# Stepwise changes to a nanobody against a Bacteroidales HTH cro/C1-type protein

The target is an HTH cro/C1-type domain-containing protein from Bacteroidales, possibly one domain of it: MNISPTGVAITDRFFEAIEILRSKKKLRGLQTLTRNHGLNYGNVAFIKSHRNTSVLKPEILAYLARDYGISCEWLLLGIGPVFKTVPAKNA

The starting binder is a nanobody, numbered sequentially along its chain: QVQLQESGGGLVQAGGSLRLSCAASGRTDSTKVMGWFRQAPGKEREFVAAVFLVGDITYNADSVKGRFTISRDNAKNTVSLQMNSLKPEDTAVYYCAATRKNYIDIATFEYWGQGTQVTVSS

Co-folded model of the target and the binder:
């Protein structure tokens, strides 16, 4: 059964976020993410090449948002900034 | 490798309506989002509306929500912007844009039309 266009788009943005985080040196790569959260790298890597028929577990999106500041709105809807707006903090 | 051509701009009185169209040609099979941006004199180009081409999911900027509607015409690779209840602050050059990315970010839109002027008089 094929994944909906919305589901494919969410998966596309997840992997784009990985590349964005790598380019900004905030994450070394997908394997680092999977190791940090006890996920199977091979399963997530399989999804990368099978986006029309495989779905990410929702919690992997939450890890990007919680741990790396990726916007939930951007991940789920593809609109707004990639990184969530941070309240005025000494960052 | 993708060409975008806008049409439908012009002069209209406040409260009026205008419909913009954008025809895409060339290698359009990997395009994921098409949309409209606008730039008023002395201001930065800003997002207006976009459609995700798979699934036809649309989003509008807050400033035009309820007044503008983006849609895909029955002809493939053509999007339109219906602009109702126009205000003088809608005066701008309107640009059609397209991207192969599956999200809306002005910095990543790869293909741009030459723009069409919309002028709303009071």
């Amino acid at each position: 059964m094929n994944i909906s266009p919305t589901g494919v788009a969410i998966t596309d943005r997840f992997f784009e976020a990985i590349e964005i985080l790598r380019s900004k040196k905030k994450l070394r790569g997908l394997q680092t993410l999977t190791r940090n959260h006890g996920l199977n790298y091979g399963n997530v890597a399989f999804i990368k090449s099978h986006r029309n028929t495989s779905v990410l577990k929702p919690e992997i999106l939450a890890y990007l948002a919680r741990d790396y500041g990726i916007s939930c709105e951007w991940l789920l809807l593809g609109i707004g900034p990639v990184f969530k707006t941070v309240p005025a903090k000494n960052a | 490798q993708v060409q975008l051509q806008e049409s439908g701009g012009g002069l209209v009185q406040a409260g009026g309506s205008l419909r913009l169209s954008c025809a895409a040609s060339g290698r359009t099979d990997s395009t994921k989002v098409m949309g409209w941006f606008r730039q008023a004199p002395g201001k930065e180009r800003e997002f207006v509306a976009a459609v995700f081409l798979v699934g036809d999911i649309t989003y509008n900027a807050d400033s035009v929500k309820g007044r503008f509607t983006i849609s895909r015409d029955n002809a493939k690779n053509t999007v339109s912007l219906q602009m109702n209840s126009l205000k003088p602050e809608d005066t701008a050059v309107y640009y059609c844009a397209a991207t192969r990315k599956n999200y809306i970010d002005i910095a990543t839109f790869e293909y741009w039309g030459q723009g069409t002027q919309v002028t709303v008089s009071s």

Nothing was measured in the lab; every structure and outcome here is a computed prediction.

## Step 1: Y59S and Y103T

The binder's Tyr59, in CDR2, rested against target Ile79. Tyr103, in CDR3, lay against target Arg13, Glu16, Trp74 and Gly78, and hydrogen-bonded to Glu16. With Y59S and Y103T, the binder ranked far below the starting design in predicted binding. No reliable pose emerged. Threonine is probably too small to replace a ring spanning four residues, though the two changes were not separated.

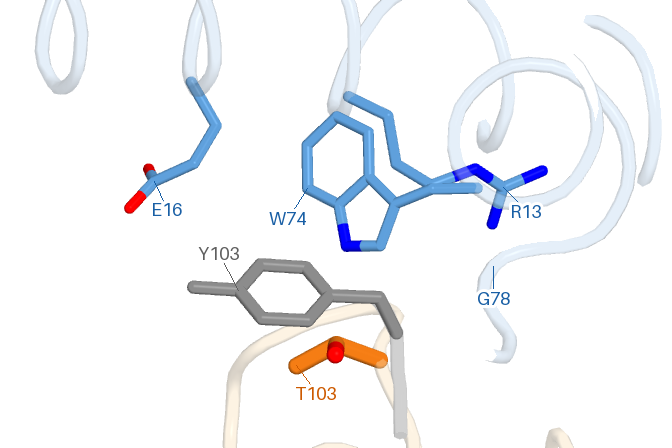
Y103T overlaid on the earlier pose, with the old side chain gray, the new one orange, and target Arg13, Glu16, Trp74 and Gly78 blue. Only one of the repeated predictions is pictured each time, with dashes for its possible hydrogen bonds; the description keeps to bonds found in a majority of the models.

## Step 2: K101L

The binder's Lys101, in CDR3, leaned on target Glu16 and formed a salt bridge with it. Taking on K101L brought a large predicted loss of binding, and the model could not place the binder with confidence. Leucine offers hydrocarbon but no positive charge, so the salt bridge probably mattered.

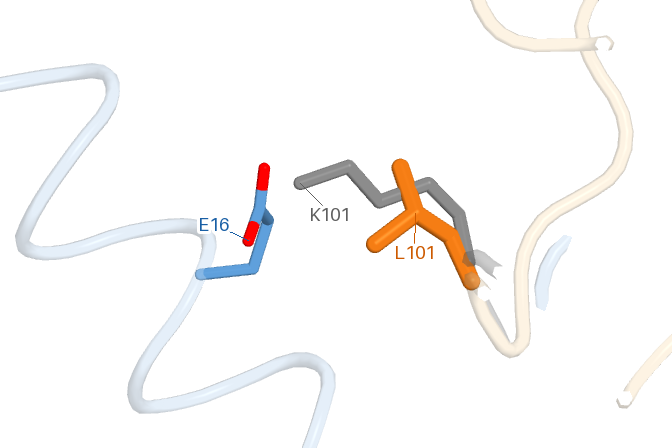
K101L overlaid on the earlier pose, beside target Glu16.

## Step 3: V54T

The binder's Val54, in CDR2, sat against Pro5 in a target helix. The V54T variant's predicted affinity increased, and it became the incumbent. Thr54 still touched Pro5. Threonine resembles valine with one methyl replaced by a hydroxyl, but no new contact explained the gain.

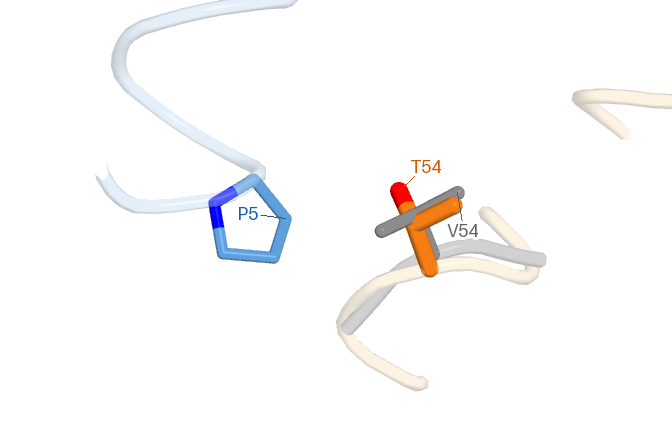
V54T beside target Pro5.

## Step 4: I57T, N102G and I104L

The binder's Ile57, in CDR2, grazed target Thr6. In CDR3, Asn102 touched target Ala9, hydrogen-bonded to Asp12 and made a backbone hydrogen bond with Arg13, while Ile104 bonded backbone to backbone with target Gly78. With I57T, N102G and I104L, predicted binding fell far below the incumbent's, and the pose was uncertain. Glycine removes the amide side chain and loosens the loop, a plausible cause among several.

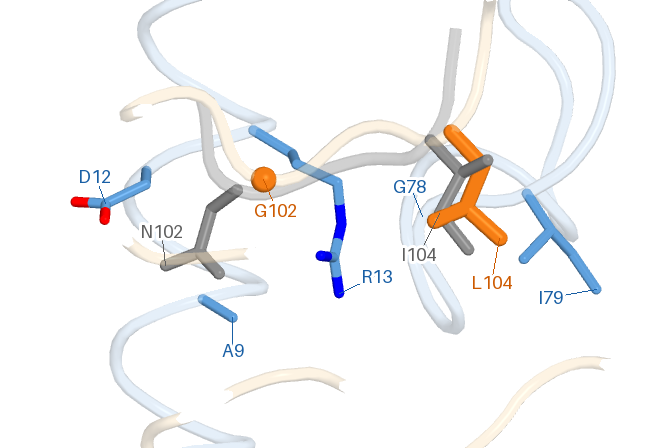
N102G and I104L overlaid on the earlier pose, near target Ala9, Asp12, Arg13 and Gly78.

## Step 5: G55H, N102S and I104V

The binder's Gly55, in CDR2, brushed target Pro5; Asn102 engaged target Ala9, Asp12 and Arg13, and Ile104 held Gly78. Adopting G55H, N102S and I104V caused a large loss of computed binding.

His55 now met target Thr6, binder Phe52 gained target Ile79, and Val104 kept the backbone bond. Ser102 retained Ala9 and Arg13 but lost the hydrogen bond to Asp12. Serine may be too short to reach, and the added contacts apparently did not compensate.

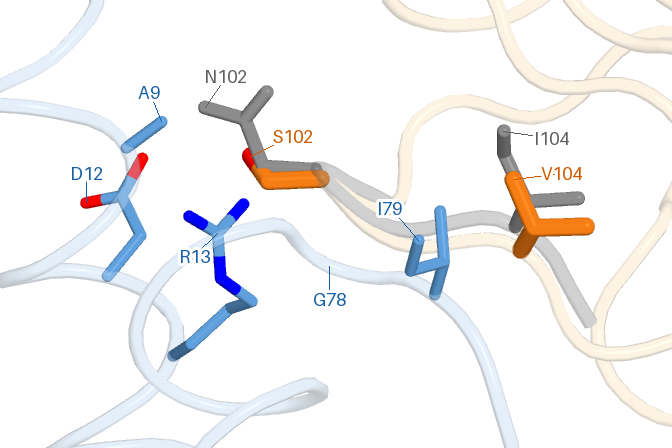
N102S and I104V near target Ala9, Asp12, Arg13 and Gly78.

## Step 6: F52L

The binder's Phe52, in CDR2, covered Gly78 in a target loop. The F52L variant's predicted affinity dropped sharply, with no dependable pose. Glycine leaves its backbone accessible to a flat ring, and in this incumbent leucine may have been a poor substitute.

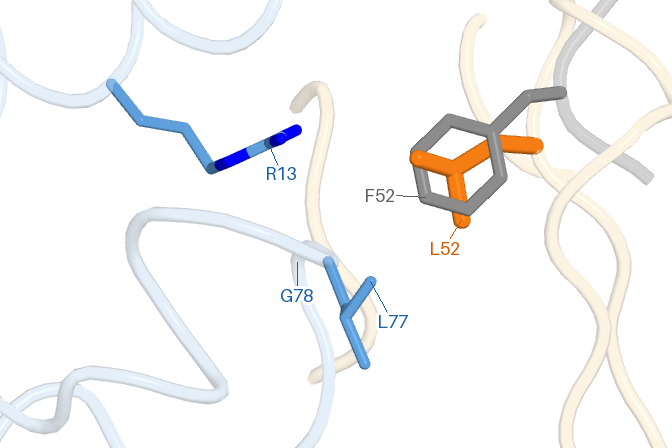
F52L near target Arg13, Leu77 and Gly78.

## Step 7: K101E, Y103R and I104H

The binder's Lys101 paired with target Glu16, Tyr103 spanned target Arg13, Glu16, Trp74 and Gly78, and Ile104 bonded to Gly78. With K101E, Y103R and I104H, the binder ranked far below the incumbent in modelled binding and had no settled pose. Glu101 would likely repel Glu16, and Arg103 would bring positive charge near Arg13, but neither effect was isolated.

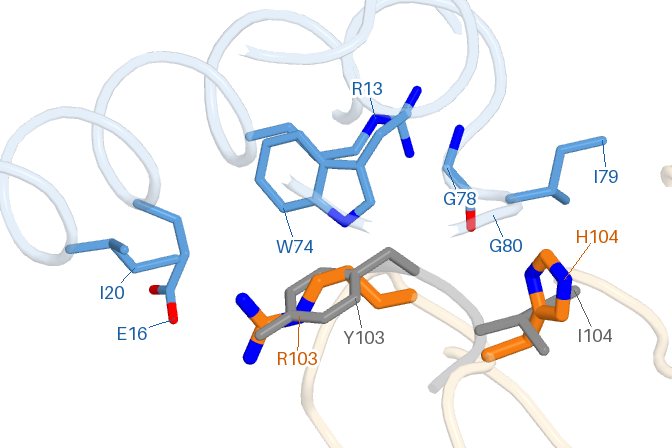
Y103R and I104H overlaid on the earlier pose, near target Arg13, Glu16, Trp74 and Gly78.

## Step 8: F52L, Y59S and I106E

The binder's Phe52 lay on target Gly78 and Tyr59 on target Ile79; Ile106, in CDR3, had no lasting target contact. Taking on F52L, Y59S and I106E improved predicted binding, and all three were carried forward.

Leu52 only grazed target Arg13 and Leu77, while Ser59 and Glu106 made no persistent contact. Binder Ile57 settled onto target Leu77 and Ile104 onto Ile79, although binder Lys32, in CDR1, lost its salt bridge to target Asp12. Shedding two rings may have allowed this hydrophobic repacking. F52L had been costly alone, so its effect evidently depended on the accompanying changes.

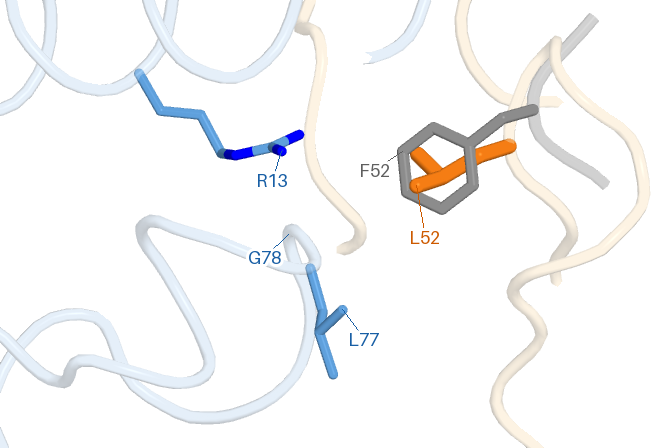
F52L beside target Arg13, Leu77 and Gly78.

## Step 9: K101D

The binder's Lys101 still formed its salt bridge with target Glu16. The K101D variant's computed affinity decreased steeply, and its placement was unreliable. Aspartate sets one negative charge against another. Together with K101L, this suggested that the position needs a positive partner for Glu16.

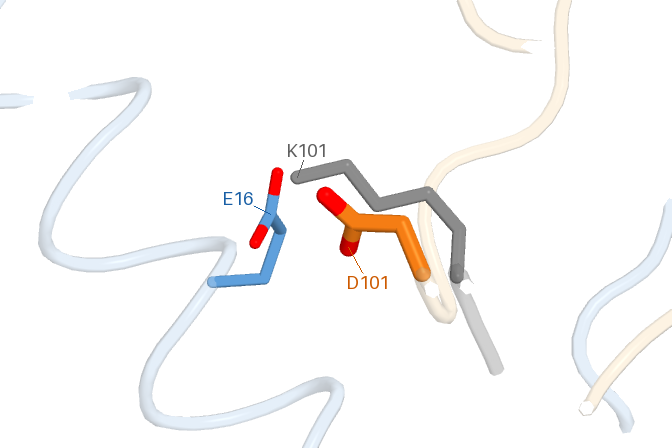
K101D overlaid on the earlier pose, beside target Glu16.

## Step 10: L52M and N102D

The binder's Leu52 lightly touched target Arg13 and Leu77, and Asn102 engaged target Ala9, Asp12 and Arg13. With L52M and N102D, the binder ranked far below the incumbent in predicted binding. No trustworthy pose was found. Aspartate keeps asparagine's shape but replaces a hydrogen-bond donor with negative charge, probably unwelcome beside Asp12. Methionine's share remained unknown.

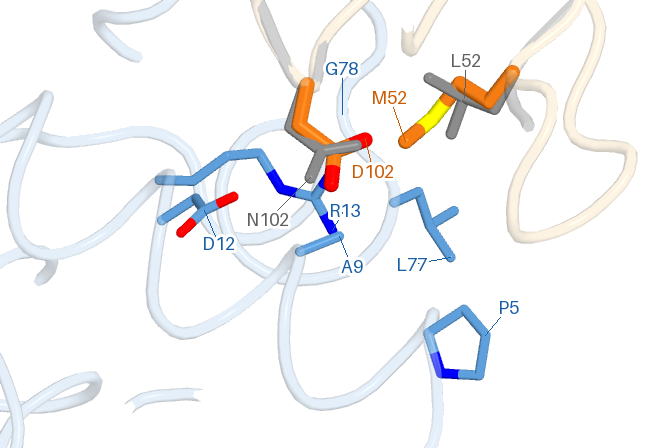
N102D and L52M overlaid on the earlier pose, near target Ala9, Asp12, Arg13 and Leu77.

## Step 11: M34V and T54A

The binder's Met34, in CDR1, had no regular contact with the target, and Thr54 rested on target Pro5. Adopting M34V and T54A gave a large improvement in predicted binding, making this variant the incumbent.

Ala54 stayed against Pro5, and Val34 also lacked a steady contact, so the contacts did not explain the gain. A lone methyl may fit Pro5 more comfortably, or valine may alter the nanobody's internal packing; neither change was tested alone.

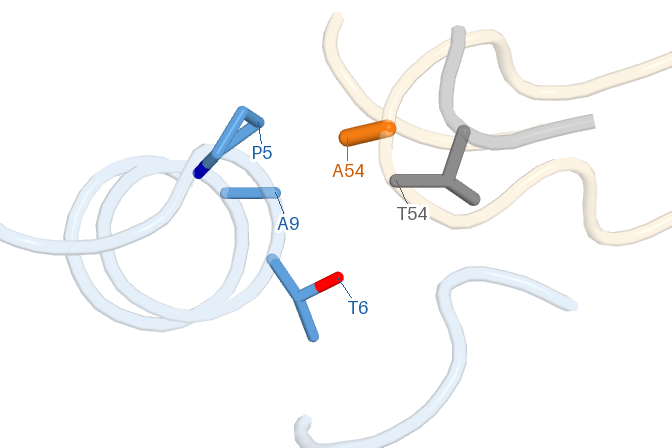
T54A near target Pro5, Thr6 and Ala9.

## Step 12: I57Q and N102R

The binder's Ile57 nestled against target Leu77, and Asn102 sat by target Ala9, Asp12 and Arg13. Predicted affinity fell greatly in the I57Q and N102R variant, whose pose was unresolved. Glutamine is a polar partner for a hydrophobic leucine. Arginine could in principle pair with Asp12, but may be too long here and close to Arg13's like charge.

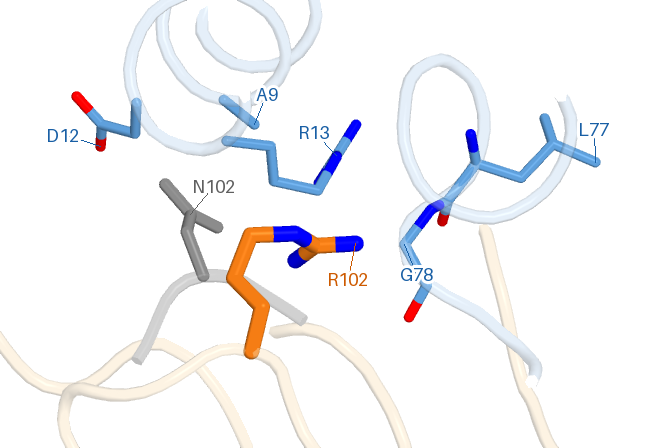
N102R overlaid on the earlier pose, near target Ala9, Asp12 and Arg13.

## Step 13: A54V, N102L and Y103N

The binder's Ala54 touched target Pro5, Asn102 bonded to target Asp12 and Arg13, and Tyr103 covered its four-residue patch. With A54V, N102L and Y103N, modelled binding ranked far below the incumbent's, without a credible pose. Valine had been tolerated in the starting design, so suspicion fell mainly on CDR3: leucine's side chain cannot hydrogen-bond, and asparagine lacks tyrosine's broad face.

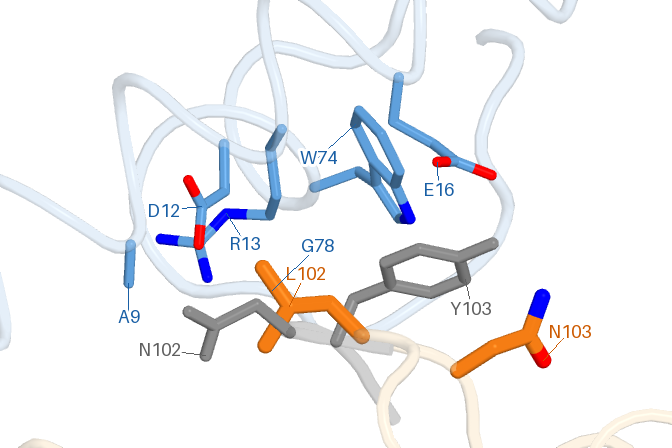
N102L and Y103N overlaid on the earlier pose, near target Asp12, Arg13, Glu16 and Trp74.

## Step 14: I57L, N102R and Y103N

The binder's Ile57 met target Leu77, while Asn102 and Tyr103 hydrogen-bonded to target Asp12 and Glu16, respectively. Taking on I57L, N102R and Y103N led to a large predicted loss of binding, and the binder's position was uncertain. Leucine preserves hydrophobic character, so disrupting two neighboring CDR3 contacts seemed the likelier cause.

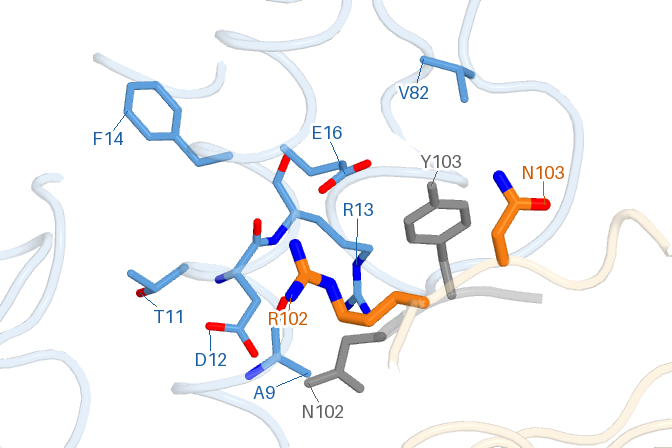
N102R and Y103N overlaid on the earlier pose, near target Ala9, Asp12, Arg13 and Glu16.

## Step 15: I57W

The binder's Ile57 pressed against target Leu77. The I57W variant's expected affinity decreased greatly, and no convincing pose emerged. Tryptophan is also hydrophobic, so its bulk and shape probably did not suit the available space.

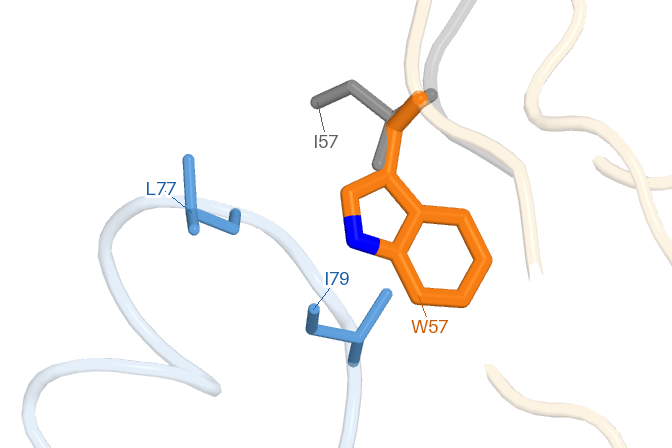
I57W overlaid on the earlier pose, near target Leu77 and Ile79.

## Step 16: A54H, N102Q and Y103W

The binder's Ala54 lay on target Pro5, Asn102 engaged target Ala9, Asp12 and Arg13, and Tyr103 hydrogen-bonded to Glu16 within its patch. With A54H, N102Q and Y103W, the binder ranked far below the incumbent in predicted binding.

His54 still touched Pro5, and Gln102 kept asparagine's contacts while also leaning on Asp12. Trp103 covered the same four residues but lost the hydrogen bond to Glu16, and binder Lys101 lost its salt bridge there too. The larger side chains may have disturbed this polar pairing, though none could be blamed individually.

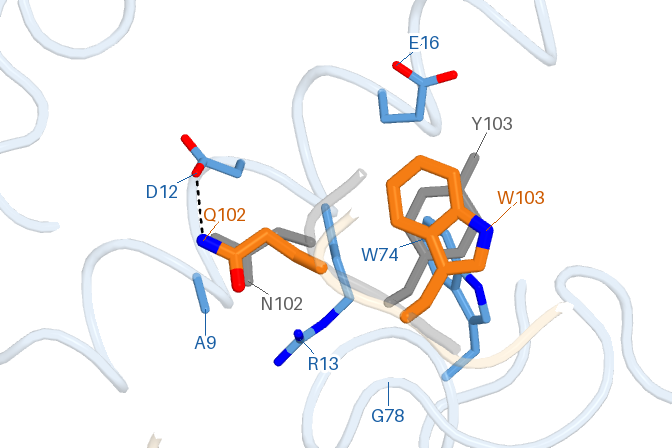
Y103W and N102Q near target Asp12, Arg13, Glu16 and Trp74.

## The resulting design

The best design came from step 11 and carried M34V, F52L, V54A, Y59S and I106E relative to the start. Its predicted binding was far better than the starting design's, with a confidently modelled interface.

Its sequence was: QVQLQESGGGLVQAGGSLRLSCAASGRTDSTKVVGWFRQAPGKEREFVAAVLLAGDITSNADSVKGRFTISRDNAKNTVSLQMNSLKPEDTAVYYCAATRKNYIDEATFEYWGQGTQVTVSS

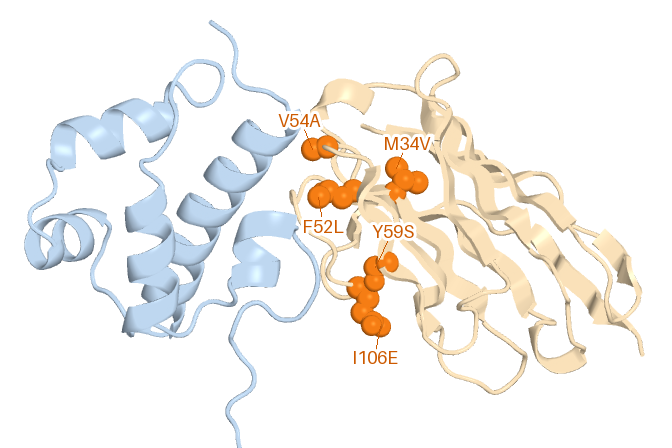
The final complex, with the target pale blue, the binder pale orange and side chains differing from the start as orange spheres.

## What this target wants from a binder

The predictions favored keeping the binder's CDR3 core: positive Lys101 for target Glu16, a compact neutral amide at 102 for Ala9, Asp12 and Arg13, and Tyr103, which both covered Arg13, Glu16, Trp74 and Gly78 and hydrogen-bonded to Glu16. Ile104 added a backbone bond to target Gly78. Positions 102 to 104 were changed only in combinations, so their individual requirements were less certain.

In CDR2, the predictions favored a small residue at 54 against target Pro5 and a medium-sized hydrophobic isoleucine at 57 against target Leu77. They argued against losing the positive charge at 101, placing acids near target Asp12 or Glu16, replacing Tyr103, putting a bulky ring at 57, or introducing F52L without its accompanying changes.